# A nanobody against an Actinomycetes DUF1905 protein

The starting design was a nanobody modelled against a DUF1905 domain-containing protein from Actinomycetes.

Target: MTYELRLPADFGDYAWEVEAKGWFPADVTAPDGTTYRVTFYDPVRLRHDVEADLAAGRTVPIARLIVVERVTADHMARAVARLPESFFR

Starting nanobody: DVQLVESGGGVVQPGGSLRLSCVASGYIFSLDSIGWYRQAPGKEREKVAHILKDGLTLYADSAKGRFTISRDESKNTVYLQMNSLRPEDTAAYYCRALEMEYFRQYWGQGTLVTVSS

Folding the sequences together gives this model.
């Protein structure tokens, strides 16, 4: 059973900005064709965003979070390939 | 929708300077970054510089030390200050805005920069 990362066709134009930002919302397709929206973060951006929201008195609801070392196509694809089947249940 | 209008291109001698402007209008609050790309005749379009919503700036190696990107939020305008211009900087310069949540790029029509010796 293999989940597949789906990136926009023009992702290569702005991959450098995504890596620098450390955050990207992306689609993952299950073998049965179901598409799920996931949120990738690197640890630095995640810490920054969590701390900013908590300091402002907000809660931090992050659906389907996947933390990767660097938010690049390669790191994201490898992370998706290793997702447990229960991740979307 | 987002519209981008570039200005400030022109003809300069090597060593000269230009400042490009990109005025953004429309629904701009969802934009994650605005930046500049360039394309010389017969070449692939290449990144130059961009500024993220949180103020982080990124530069291509060809731009570092010579070009500076900045933003005036009161005018919804992004500037590219280009100093020490060289003939190889001759290109059409395009402003591009990025909306990551919806996987959308918005492009201006471009402004021509010619550096002639």
């Amino acid at each position: 059973m293999t989940y597949e990362l789906r990136l926009p066709a023009d992702f290569g134009d702005y991959a450098w900005e995504v890596e620098a930002k450390g955050w990207f919302p992306a689609d993952v397709t299950a073998p049965d064709g179901t598409t799920y929206r996931v949120t990738f973060y690197d640890p630095v951006r995640l810490r920054h965003d969590v701390e900013a929201d908590l300091a402002a008195g907000r809660t931090v609801p992050i659906a389907r979070l996947i933390v990767v070392e660097r938010v690049t196509a390669d790191h994201m694809a490898r992370a998706v390939a290793r997702l447990p089947e229960s991740f979307f249940r | 929708d987002v519209q981008l209008v570039e200005s400030g291109g022109g003809v300069v001698q090597p060593g000269g300077s230009l400042r490009l402007s990109c005025v953004a209008s429309g629904y701009i609050f969802s934009l994650d970054s605005i930046g500049w790309y360039r394309q010389a005749p017969g070449k692939e379009r290449e990144k130059v510089a961009h500024i993220l919503k949180d103020g982080l700036t990124l530069y291509a190696d060809s731009a570092k030390g010579r070009f500076t990107i900045s933003r005036d939020e009161s005018k919804n305008t992004v500037y590219l200050q280009m100093n020490s211009l060289r003939p190889e900087d001759t290109a059409a310069y395009y402003c591009r805005a990025l909306e990551m949540e919806y996987f959308r790029q918005y492009w201006g029509q471009g402004t021509l920069v010619t550096v002639s010796s």

Numbering is sequential along each chain rather than by an antibody scheme. Every structure and outcome here was computed, with nothing measured in the lab.

The nanobody lay along a target helix. Its S33 (CDR1) and R96 (CDR3) met target E17, while its D32 (CDR1) formed a salt bridge with target K21. Framework Y37 and R45 engaged target D13, and framework K47 rested against target W16. CDR2 covered the helix from W16 to K21, and CDR3 reached across to the target's strands around F24. Each mutant was built on the running best and compared with it.

## CDR2 and CDR3 along the helix

L52→M/M100→I was predicted to bind better and became the running best. In CDR2, L52 had touched target K21, whereas methionine lay against E17 and A20. In CDR3, isoleucine kept M100's contacts with target V18, K21, W23 and F24 but left E17. Binder E101 also came to rest against target W23. A branched hydrophobic side chain plausibly suited this largely nonpolar patch, though neither mutation could be credited alone.

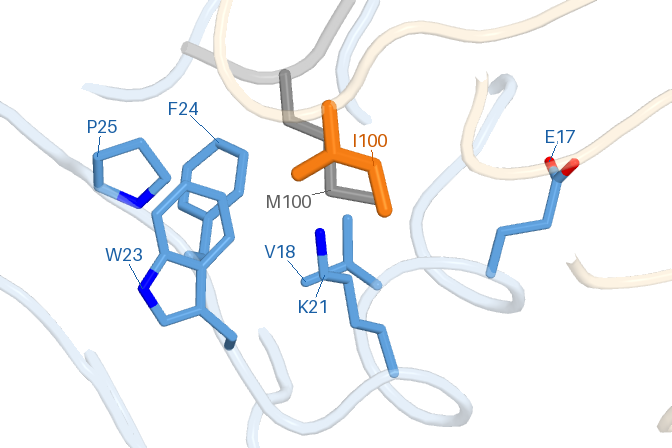
M100→I beside target V18, K21, W23 and F24, with the old side chain in gray, the new one in orange and the target's residues in blue. These views use one predicted model apiece and draw its polar contacts as dashes; a bond that most other predictions lack is treated as absent in the text.

L58→P/Q105→N ranked far lower. L58 in CDR2 had spanned target W16, E17 and A20, but proline reached only W16. Q105 in CDR3 had hydrogen-bonded to target D10 and D13, while the shorter asparagine only grazed D10 and Y14. Either loss could have contributed, as could proline's constraint on the backbone.

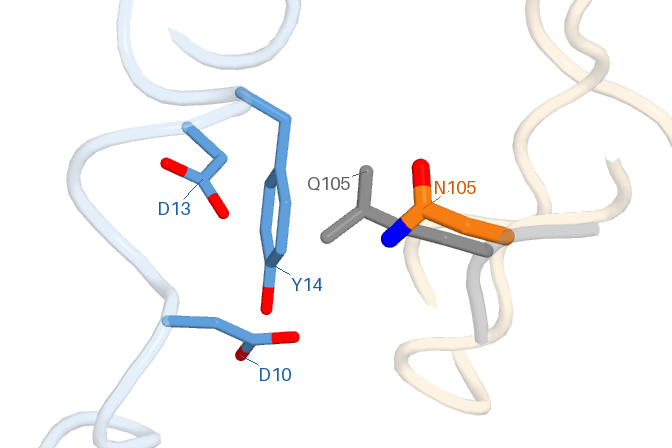
Q105→N beside target D10, D13 and Y14.

L58→G gave a poorer predicted binder. Glycine gave up the leucine's contacts with target E17 and A20 and scarcely met W16, and binder S33 lost its hydrogen bond to E17. The helix face seemed to need a substantial side chain here.

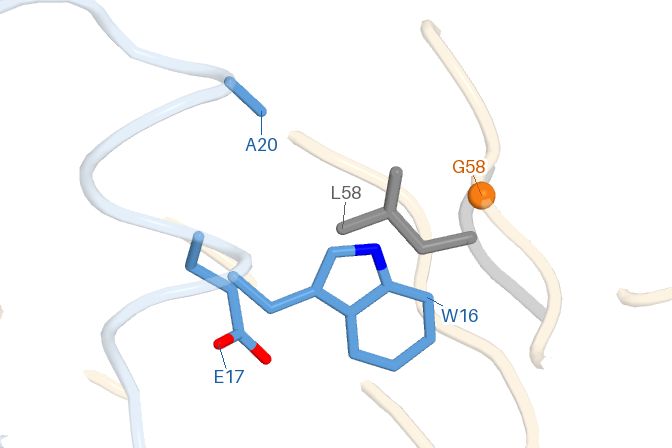
L58→G beside target W16, E17 and A20.

## Polar contacts of CDR1 and CDR3

S33→A had a negative predicted effect. The CDR1 serine had hydrogen-bonded to target E17, which alanine merely brushed. Removing the hydroxyl probably cost that carboxylate a useful partner.

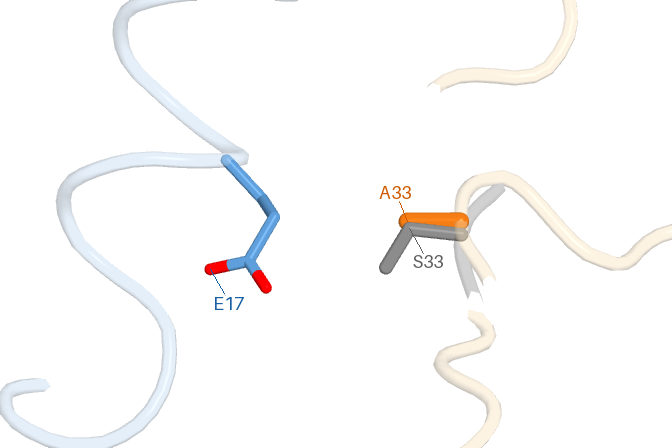
S33→A beside target E17.

Q105→Y was predicted to be damaging. Tyrosine still hydrogen-bonded to target D10 and lay against Y14, but lost the glutamine's hold on D13. An amide, which can donate to both aspartates, apparently served better than a hydroxyl on a rigid ring.

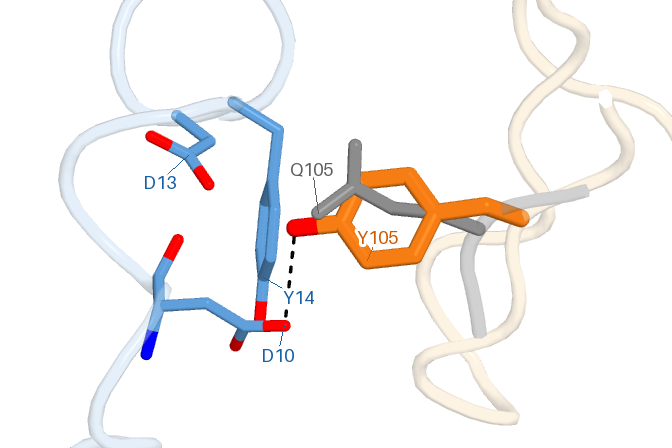
Q105→Y beside target D10, D13 and Y14.

D32→Y/L56→M was predicted to bind far worse. D32 had paired with target K21, while L56 in CDR2 had hardly reached target A20. The mutant could not be placed reliably on the target, so its contacts were unknown. Removing the salt bridge was a plausible cause, but the mutations were not separated here.

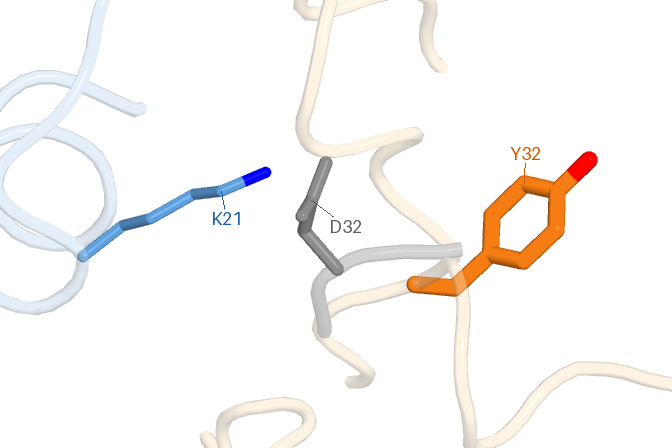
D32→Y beside target K21, with the mutant laid onto the earlier design's pose.

## The strand patch and the helix face

F103→W ranked higher and was carried forward. The CDR3 phenylalanine had rested against target P8, F24 and P25. Tryptophan kept these contacts, extended to A26 and R37, and hydrogen-bonded to the backbone of P25. Its broader ring and indole NH likely suited a patch offering both nonpolar surface and an available backbone carbonyl.

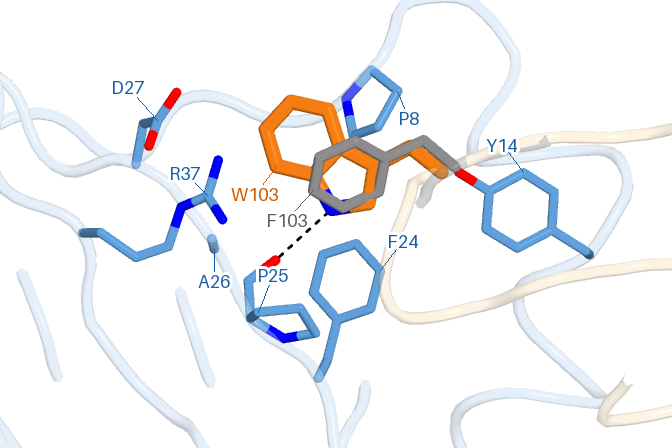
F103→W among target P8, F24, P25, A26 and R37.

H50→G was predicted to be advantageous and joined the running best. The CDR2 histidine had pressed against target W16 and E17, while glycine made only faint contact with W16. Framework Y37, however, gained a hydrogen bond to target E17. Removing the ring may have given the glutamate room to reach that partner.

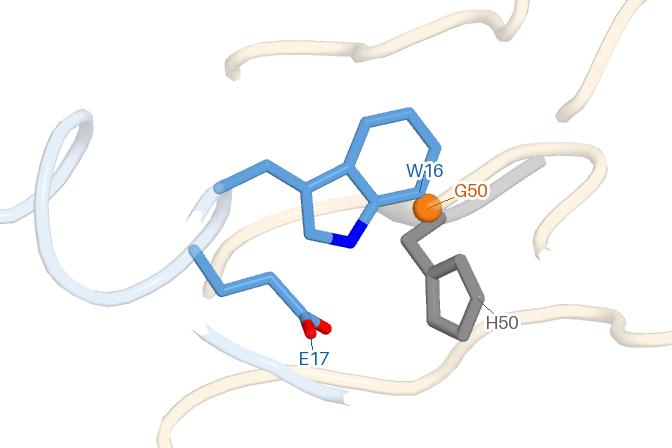
H50→G beside target W16 and E17.

M52→Y/D54→S gave a far poorer predicted binder. Like the methionine, tyrosine touched target E17, adding a hydrogen bond to its backbone and a contact with K21. In the same loop, D54 had been only marginally near target R45, and serine made no lasting contact. Binder S33 lost its close fit against target E17, and binder I100 left target V18. The ring may have displaced its neighbours, although the lost charge could also have mattered.

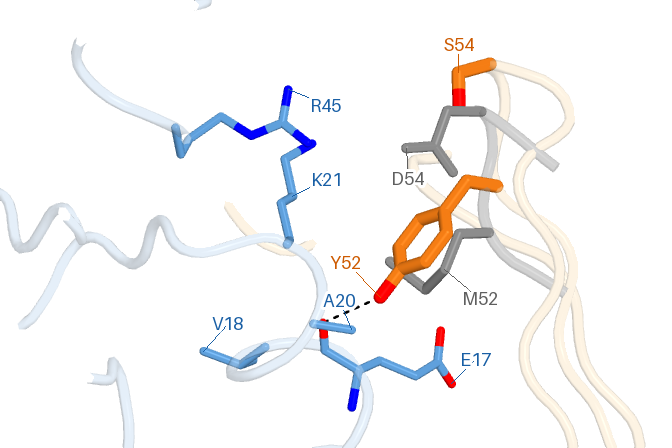
M52→Y/D54→S near target E17, V18, A20, K21 and R45.

## Around the target's charged residues

D32→Y, this time alone, ranked lower. The salt bridge to target K21 disappeared, and tyrosine found no stable partner. Binder W103 gained contacts along the helix, but binder Y37 lost its bond to target E17. The aspartate probably helped hold the nanobody in register.

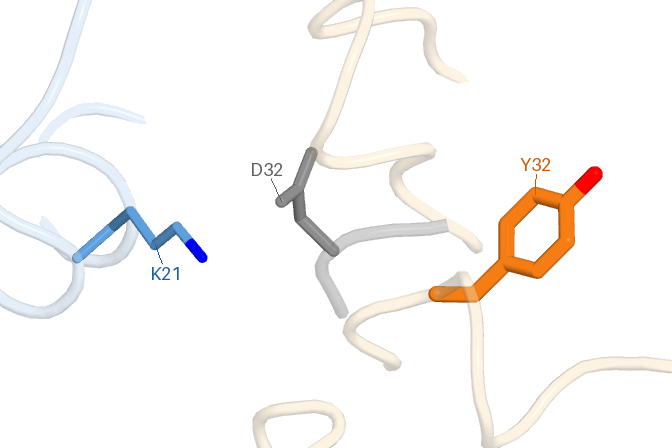
D32→Y beside target K21.

For Q105→E, the predicted effect was negative. Glutamate hydrogen-bonded to target Y14, but gave up the glutamine's bonds to D10 and D13 and placed a negative charge near D10. Binder W103 also lost its bond to the backbone of target P25. Charge repulsion was a likely cause, since the side chain's size hardly changed.

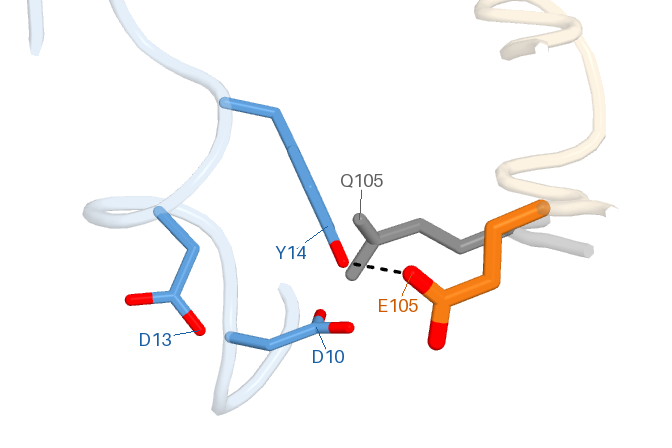
Q105→E beside target D10, D13 and Y14.

G50→D/L98→F was predicted to bind worse. Aspartate filled the glycine's gap against target W16 but brought a like charge close to E17. In CDR3, phenylalanine touched target Y14 and E17, as the leucine had. Binder K47 gained a salt bridge to target E17, while binder S33 and Y37 lost their bonds to target E17 and D13, respectively. The contacts pointed toward the aspartate, without isolating it.

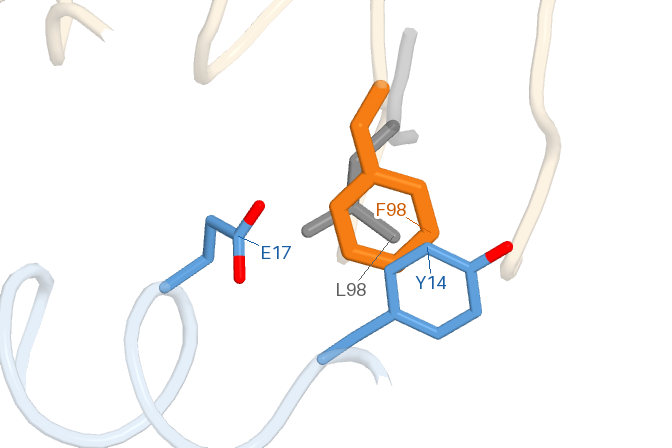
L98→F beside target Y14 and E17.

## Side chains of CDR2 and CDR3

L56→Y was predicted to be tolerated, ranking about the same, and was not kept. Tyrosine settled against target A20, which the leucine had only skimmed. This position seemed peripheral enough that extra contact counted for little.

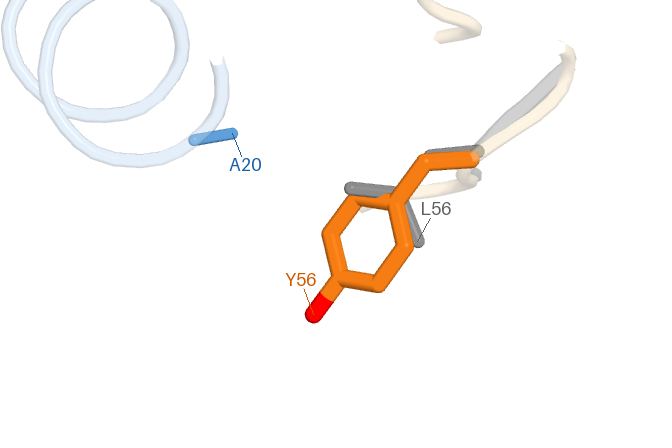
L56→Y beside target A20.

L98→D/W103→L was predicted to be severely damaging. L98 had lain against target Y14 and E17, and W103 had covered the strand patch. No dependable binding arrangement emerged for the mutant. Aspartate could have been repelled by E17, and leucine lacked both the indole's breadth and its hydrogen-bond donor, so either might have been responsible.

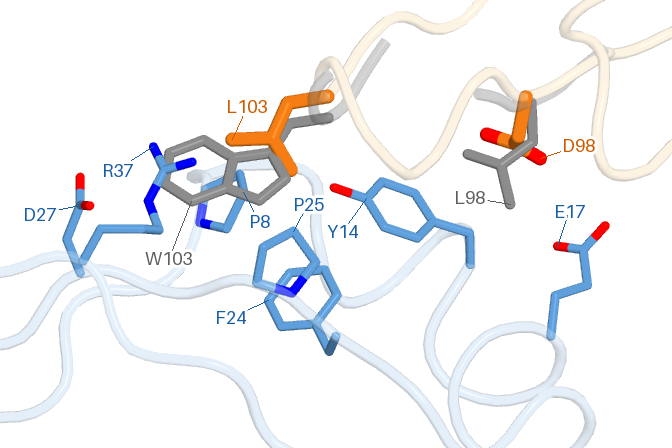
W103→L/L98→D near target P8, Y14, E17, F24 and P25, with the mutant laid onto the earlier design's pose.

M52→N ranked far lower. Methionine had lain against target E17, whereas asparagine made only a glancing contact with A20. A short polar side chain presumably covered the helix poorly, though this small contact change did not fully explain the size of the drop.

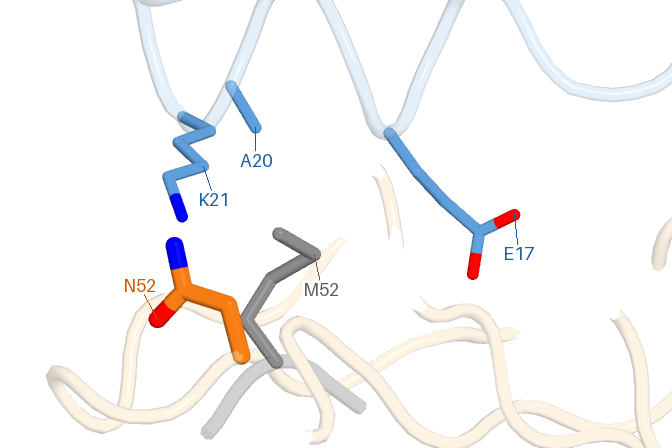
M52→N beside target E17, A20 and K21.

G50→Y gave a poorer predicted binder. Tyrosine restored the contacts with target W16 and E17 that glycine lacked, but binder Y37 lost its hydrogen bond to E17. As with the original histidine, a ring here appeared to obstruct a more useful interaction.

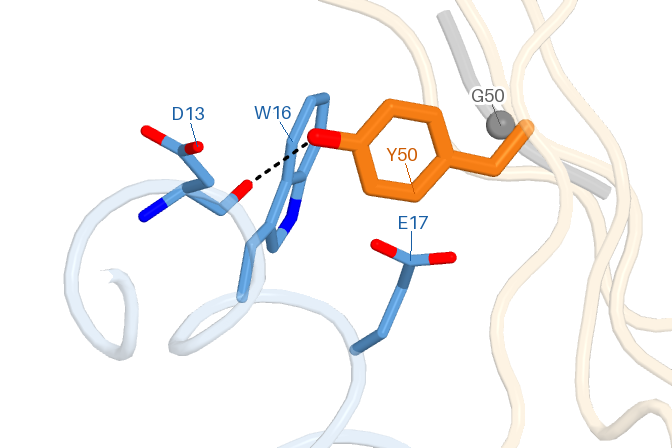
G50→Y beside target D13, W16 and E17.

## What the target wants from a binder

The best design carried H50→G/L52→M/M100→I/F103→W. It was predicted to bind far better than the start, with a confidently modelled interface.

Final nanobody: DVQLVESGGGVVQPGGSLRLSCVASGYIFSLDSIGWYRQAPGKEREKVAGIMKDGLTLYADSAKGRFTISRDESKNTVYLQMNSLRPEDTAAYYCRALEIEYWRQYWGQGTLVTVSS

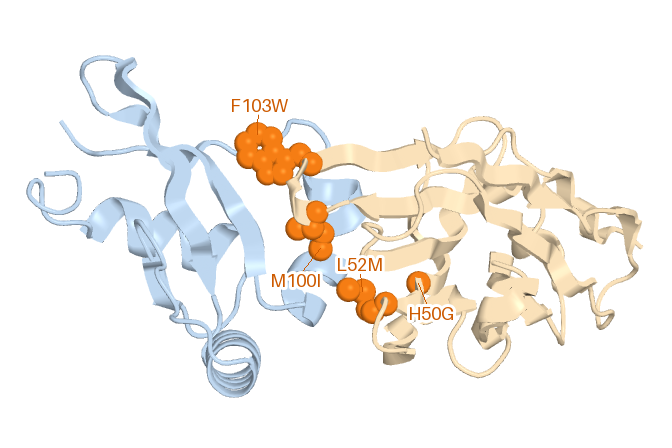
The final complex, with the target in pale blue, the binder in pale orange and the side chains that differ from the start as orange spheres.

The predictions favor polar partners for the target's charges: binder S33, Y37 and R96 around target E17, an acidic binder residue at 32 for target K21, and binder Q105 bridging target D10 and D13. Binder Y37, R45, K47 and R96 kept their contacts in the final design, but were never mutated.

They also favor hydrophobic cover of the helix by binder M52, L58, L98 and I100, although the evidence for the last two came only from paired mutations. The strand patch is best served by tryptophan at binder 103, which combines a broad ring with a bond to the backbone of target P25. Binder 50 does best as glycine, while 56 accepts leucine or tyrosine.

The predictions argue against acidic side chains near target D10 or E17, rings at binder 50, a short polar residue at 52, and loss of the side chain at 58. Added contact is unlikely to help if it disrupts the polar network along the helix.